Designing a minibinder for a bacterial Pleckstrin homology domain-containing protein

The target is a Pleckstrin homology domain-containing protein from Bacillales: MSRSVEFTKDMLILHLTGLTSVGALRRRVEIPYTEIIQASVSDFKLSMFQFRVGTSIADVREGRFLIDGHWCFISYENHNDVVVLELRDHEFKQVVFQIENPVETERLIAEHRLEYIKNRGMQQ

The starting binder is: QELPITEETVREMVANFKEDLKYLEENGGKTEEPEALAAEALANFSEMLEKMGEPPEYRELFERLLRQ

Predicted complex (target, then binder):
């Protein structure tokens, strides 16, 4: 598995392994649930000439990309049906990744984020 | 807080742009000239520096590396 997601009490962790982590020059991205504005599944095609620190070959995108003056973390071999996270207060404005079950992953992200918010509200 | 632009980042971006130009040349980019693409890249990079509030001096480094 080149990519996997881990859910903790307060954050989503994207893990990269093998050639994916080498191409991206990074092994994990930590994303607190409070920093997630929106999670979706969509196509995320990049133009050929995108400034980057990482890999861009054919449809493969791995690493940090400058998009409209912001750093985005991108990890996919195919731009179709990828998970897209819009973030606030994070080193990346977007985190975009391919994963085996993107719709299920989107659902789990929403579920864990809601659970986190509910648990904070119950502690009031 | 977004990551800053550094000299290392600029060098990586230019190297990657040159690889992209080579890929385009090898795969039949007939309608676009390398000099025009380089000029566009420099303009876009300069705009990115401004949007990010990064030192405009990185534009000069970018341009110098493009010419190598």
């Amino acid at each position: 598995m080149s990519r996997s997601v881990e859910f903790t009490k307060d954050m989503l962790i994207l893990h990269l392994t093998g050639l994916t982590s080498v191409g991206a020059l990074r092994r994990r991205v930590e994303i607190p649930y409070t920093e997630i504005i929106q999670a979706s599944v969509s196509d995320f095609k990049l133009s050929m000439f995108q400034f980057r620190v990482g890999t861009s070959i054919a449809d493969v995108r791995e690493g940090r990309f400058l998009i409209d003056g912001h750093w985005c973390f991108i990890s996919y071999e195919n731009h179709n049906d990828v998970v897209v996270l819009e973030l606030r207060d994070h080193e990346f404005k977007q985190v975009v990744f391919q994963i085996e079950n993107p719709v299920e992953t989107e659902r789990l992200i929403a579920e864990h984020r809601l659970e986190y918010i509910k648990n904070r509200g119950m502690q009031q | 807080q977004e990551l800053p632009i550094t000299e290392e980042t600029v060098r990586e971006m230019v190297a990657n742009f040159k690889e992209d130009l080579k890929y385009l040349e090898e795969n039949g980019g007939k309608t676009e000239e390398p000099e025009a693409l380089a000029a566009e890249a420099l303009a876009n990079f300069s705009e990115m520096l401004e949007k990010m509030g990064e030192p405009p001096e990185y534009r000069e480094l970018f341009e110098r590396l493009l010419r190598q």

All structures and binding effects here are predictions from computer models, not measurements.

Would L3Y+M48K leave the binder holding the target any differently from the starting design? Yes, more weakly, by prediction. The binder's loop residue L3 originally rests against target R64 and makes a backbone hydrogen bond to W71, while its M48, in the second helix, lies on target D68 and G69. The variant cannot be placed reliably, so its contacts are unknown, and the starting design remains the incumbent.

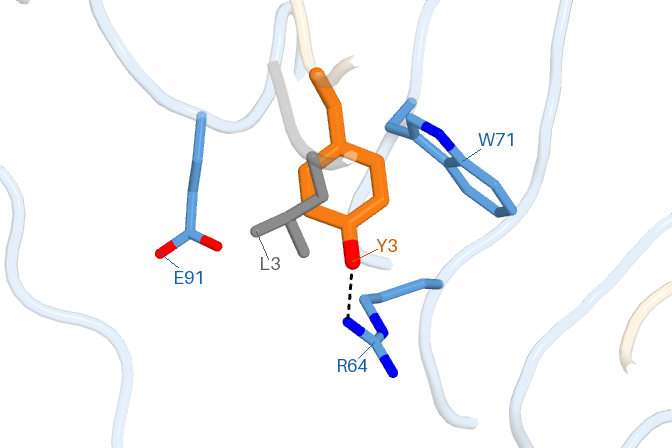
L3Y is shown near target R64, W71 and E91, with the old side chain gray, the new one orange and the target's residues blue. The close-ups each come from a single predicted structure, whose polar contacts are dashed; only those that persist from model to model count as bonds in the text.

Does binding rise after M13I+L24Y? Yes, predicted binding rises, and this variant becomes the incumbent. In the first helix, I13 keeps methionine's contact with target F51 but gives up L66 and W71, while the binder's M48 picks up target L66. Y24 covers target M48 and F49, as leucine did. A compact branched side chain or a broader ring may fit this hydrophobic patch better, though their effects cannot be separated.

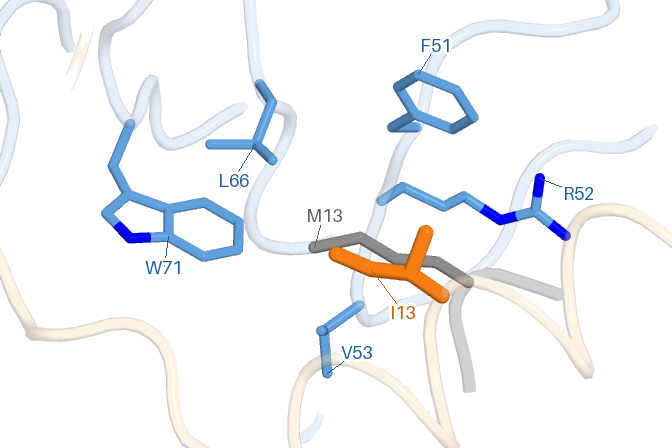
M13I is shown with target F51, L66 and W71.

If the binder carried E2L+F62W, would its binding get stronger? No, it is expected to weaken. Leucine cannot make the side-chain hydrogen bond that E2 offers target H70, and tryptophan may be too bulky where F62, in the third helix, meets target F51. Without a dependable model of the complex, both explanations are tentative.

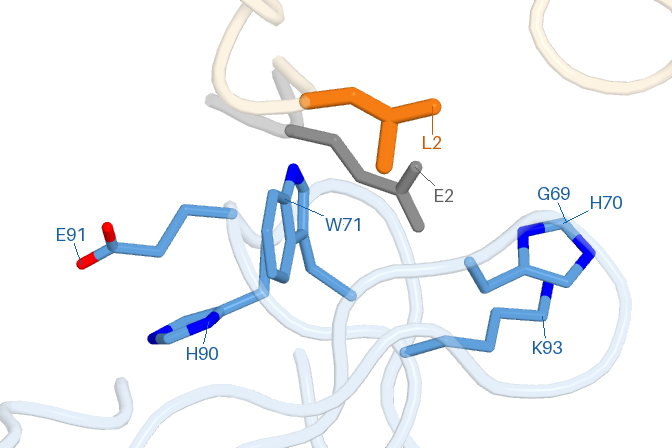
E2L is shown beside target H70, W71 and H90.

Is F17V+Y23L+F62Y an improvement over the incumbent? No, it is a large predicted step backward. The binder's F17, Y23 and F62 lie against target F49, I57 and F51, respectively. Removing two rings and adding a hydroxyl to the third plausibly disturbs this hydrophobic packing, but no trustworthy bound structure emerges.

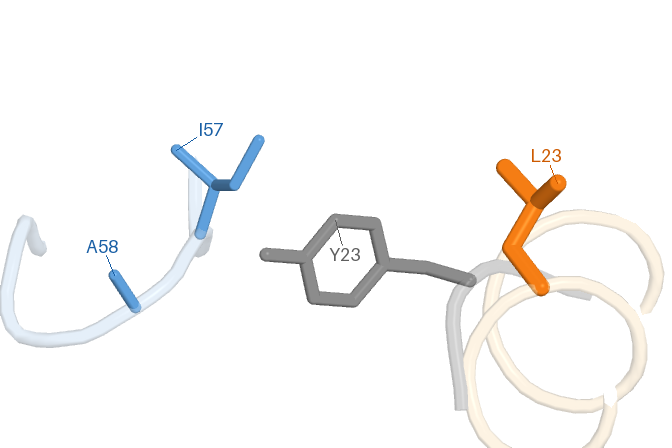
Y23L is shown near target I57 and A58, with the variant laid onto the earlier design's pose.

Would Q1H+N16D change how the binder holds the target? Yes, the modelled hold is much weaker. Q1 only grazes target D89, H90 and E91, whereas N16 leans on target R52 and hydrogen-bonds to its backbone. Aspartate lacks asparagine's hydrogen-bond donor, which could matter here, although the variant's placement is uncertain.

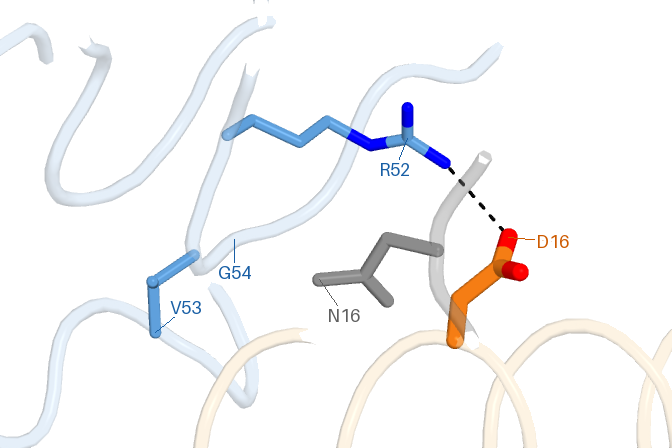
N16D is shown with target R52, V53 and G54.

Does binding rise after D20N+M48L? No, computed binding falls sharply. D20 touches target F49 and forms a salt bridge with R52, which neutral asparagine cannot reproduce. Branched leucine may also fit poorly where the binder's flexible M48 spans target L66, D68 and G69. No reliable complex is available to distinguish these possibilities.

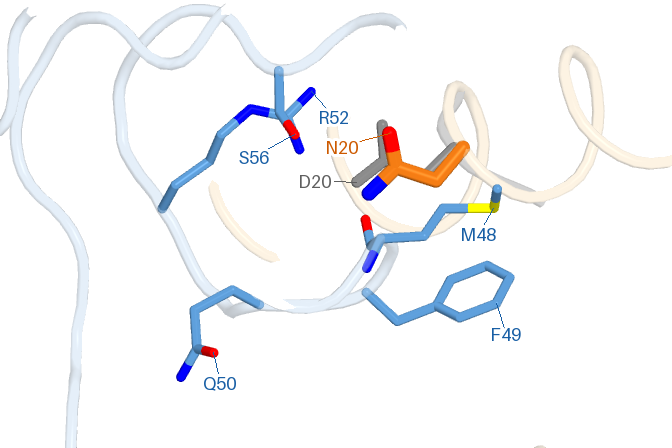
D20N is shown near target F49 and R52, superimposed on the earlier design's pose.

If the binder carried Y23Q+K51S, would it bind more strongly? No, it is predicted to bind far more weakly. Y23 rests on target I57, and K51, in the second helix, reaches target G69. Smaller polar side chains may leave those spots uncovered, but the new contacts cannot be established.

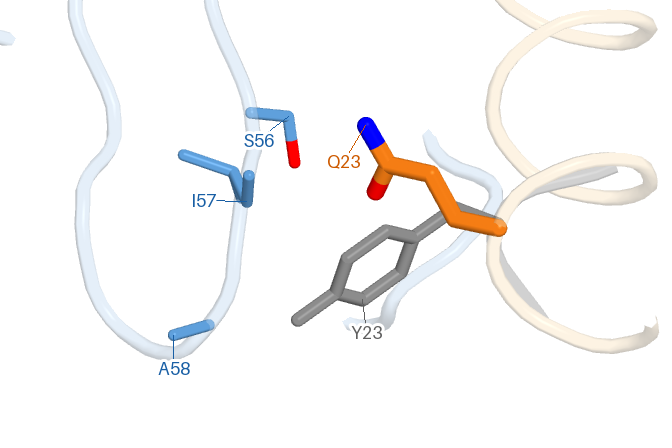
Y23Q is shown near target S56, I57 and A58, overlaid on the earlier design's pose.

Is T9D+T31P an improvement over the incumbent? Yes, a large predicted improvement, and both substitutions carry forward. D9, in the first helix, retains threonine's contact with target W71, adds V53 and forms a salt bridge with R64. The binder's L3 trades target R64 for packing against W71 and E91, gaining a backbone-to-backbone hydrogen bond with E91, while Y23 leaves target I57. The new charge pair is an attractive explanation. Position 31 has no persistent target contact before or after, but proline could contribute by shaping the start of the second helix.

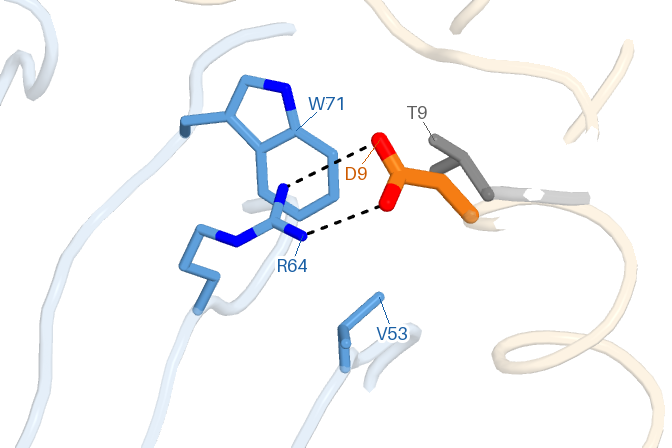
T9D is shown with target V53, R64 and W71.

Would L3K+F62V leave binding any different? Yes, much weaker in the prediction. L3 nestles against target W71, E91 and F92, whereas lysine merely brushes the first two and loses the backbone hydrogen bonds. V62 no longer holds target F51, and the binder's P4 loses its bond to target W71. New contacts, including binder M48 against target F51, apparently cannot make up for the lost anchoring.

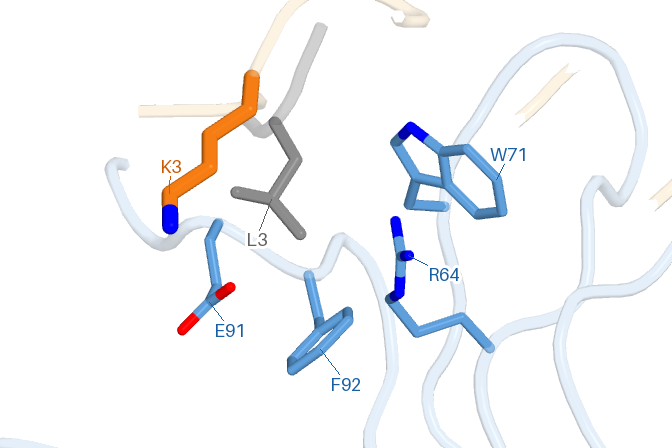
L3K is shown beside target W71, E91 and F92.

Does binding rise after D9E+L21M? No, modelled binding drops steeply. E9 keeps the salt bridge to target R64 but loses W71, and the binder's E2 and L3 lose their hydrogen bonds to that tryptophan. M21 meets target F49 more fully, and K51 gains a salt bridge to target D68. Glutamate's extra length may unsettle the binder's opening loop, suggesting that charge alone is not enough.

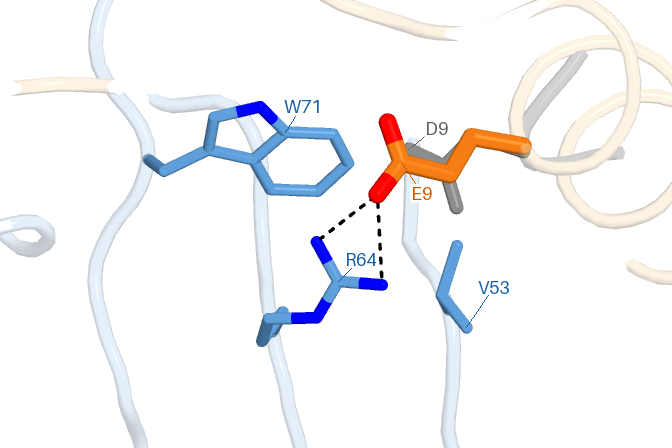
D9E is shown with target V53, R64 and W71.

If the binder carried D9T+I13M+Y24L, would binding strengthen? No, it is expected to weaken greatly. These reversions remove the charge that pairs with target R64 and restore the original side chains facing target F51, M48 and F49. No convincing bound arrangement results. Only P31 now differs from the start, so proline alone seems insufficient for the earlier gain.

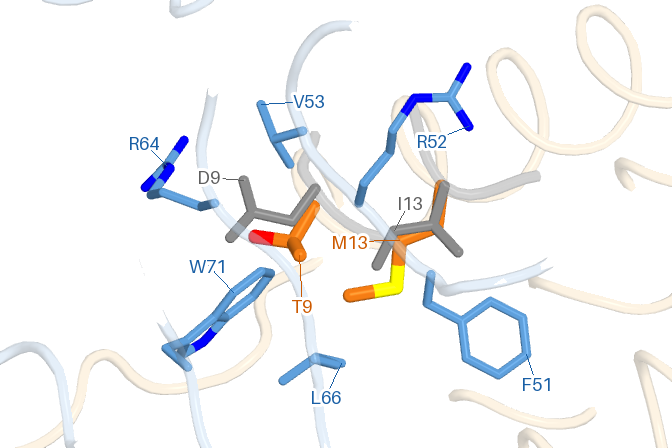
I13M and D9T are shown with target F51, R64 and W71.

Is E2P+I13Y an improvement over the incumbent? No, it is a major predicted setback. E2 hydrogen-bonds to target H70, W71 and H90, a network proline cannot fully maintain. Tyrosine adds bulk and a polar hydroxyl where I13 fits against target F51. The modelled complex is too uncertain to show which matters.

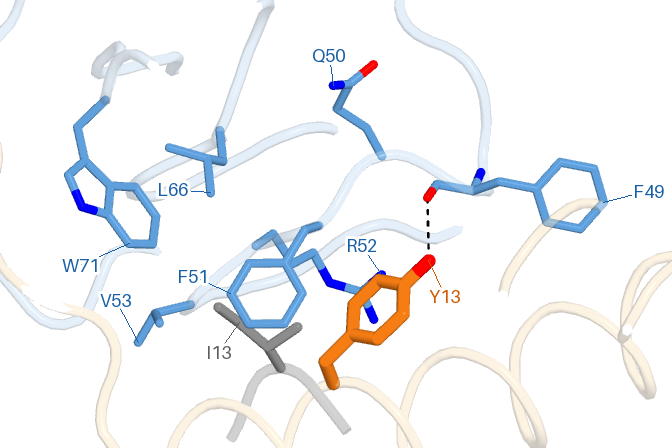
I13Y is shown among target F51, V53, L66 and W71.

Would P4N+Y24H+F45W make the binder bind any differently? Yes, more weakly, according to the model. Each position keeps its partners: N4 makes a backbone hydrogen bond to target W71, H24 meets target M48 and F49, and W45 meets target F51. Elsewhere, I13 gains target R52, but E2 loses target H70 and its bond to W71. These shifts do not clearly explain the decline.

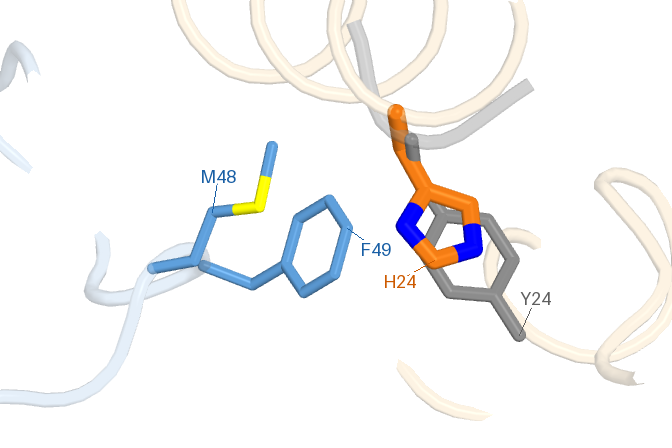
Y24H is shown against target M48 and F49.

Does binding rise after N16D+K51S? No, it is predicted to fall a long way. The substitutions alter the amide bonded to the backbone of target R52 and shorten the side chain reaching target G69, leaving no credible placement. Each appeared in an earlier unfavorable pair, which casts suspicion on both without isolating either.

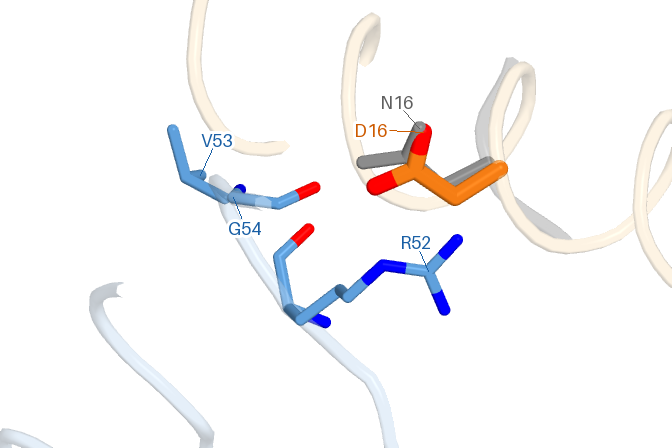
N16D is shown near target R52, V53 and G54, laid onto the earlier design's pose.

If the binder carried N16F+A41I, would its binding get stronger? No, computed binding would weaken markedly. F16 spreads across target L25, R52, V53 and G54 but sacrifices the hydrogen bond to R52. I41 only skims target F51, where the smaller alanine sat closely. L3 also loses target F92, and D9 loses target V53. Added bulk may keep the helices from seating well.

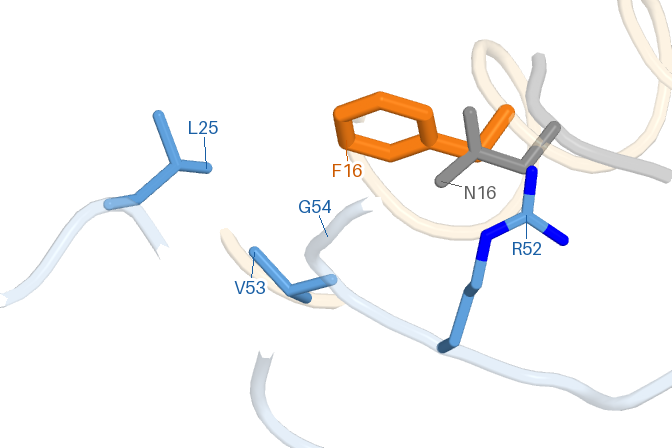
N16F is shown with target L25, R52, V53 and G54.

Is E2P+Y23E+P34S an improvement over the incumbent? Yes, a predicted improvement, and all three substitutions are kept. P2 gives up glutamate's hydrogen bonds and just brushes target H90 and E91. E23 has only a glancing contact with target M48, where tyrosine rested, and position 34 makes no lasting contact either way. The contacts do not explain the gain, but proline's acceptance here points toward I13Y as the likelier problem in E2P+I13Y.

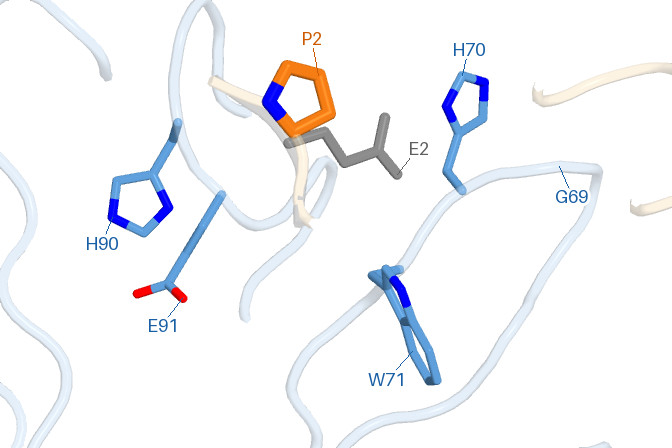
E2P is shown beside target H70, W71, H90 and E91.

Would L3F+P4N leave binding any different? Yes, weaker by prediction. F3 lies against target H90 and E91, losing leucine's contacts with W71 and F92 and its backbone hydrogen bonds. N4 scarcely reaches target W71, and K51 leaves target G69. Since N4 kept its backbone bond in an earlier variant, the larger ring at position 3 may be what displaces the loop.

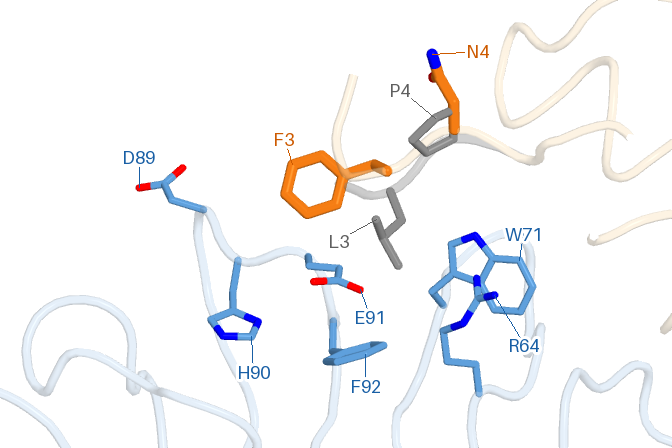
L3F and P4N are shown with target W71, H90, E91 and F92.

Does binding rise after D9Q+I13M+D20E? No, predicted binding falls substantially. Glutamine removes the charge facing target R64, methionine reshapes the contact with target F51, and glutamate lengthens the acid paired with target R52. Both salt bridges could suffer, though the variant's position on the target remains unresolved.

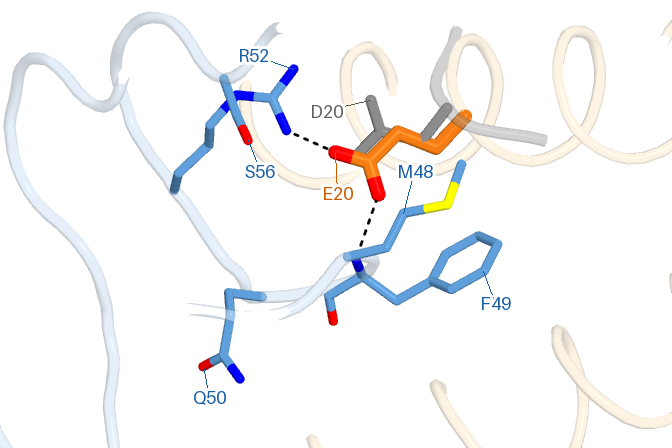
D20E is shown near target F49 and R52, superimposed on the earlier design's pose.

The best design overall carries E2P+T9D+M13I+Y23E+L24Y+T31P+P34S, has a confidently modelled interface and is predicted to bind far better than the start: QPLPITEEDVREIVANFKEDLKEYEENGGKPEESEALAAEALANFSEMLEKMGEPPEYRELFERLLRQ

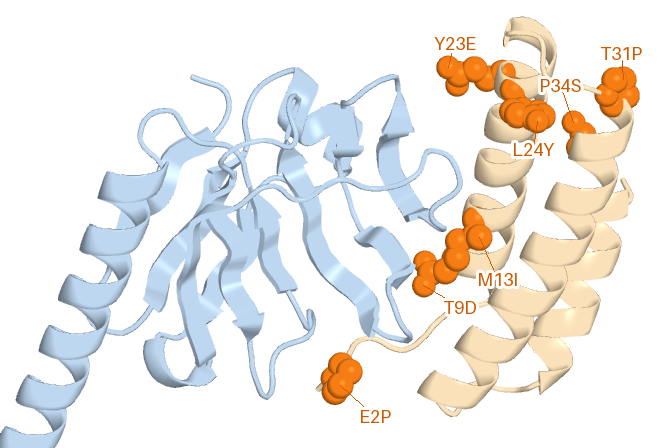
The whole final complex is shown with the target pale blue, the binder pale orange and the side chains that differ from the start as orange spheres.

What does this target want from a binder? The predictions favor hydrophobic cover for two of its loop phenylalanines. The binder's F17, L21, Y24 and L37 surround target F49, while its I13, small A41, F45 and F62 join N44 around target F51. Flexible methionines at binder positions 48 and 52 cover target L66 and G69, with binder K51 alongside.

They also favor short, well-placed polar groups: aspartate at 9 for target R64, aspartate at 20 for target R52, and asparagine at 16 for the backbone of R52. In the binder's opening loop, L3, P4 and I5 hold target W71, with leucine also fitting against target E91 and F92. Binder positions 2 and 23 can give up close contact.

Because substitutions always came in groups, the cautions are inferences. The predictions argue against neutralizing or lengthening either aspartate, replacing N16, putting a charge or ring at position 3, adding bulk at 13, 41 or 45, or exchanging the phenylalanines at 17 and 62.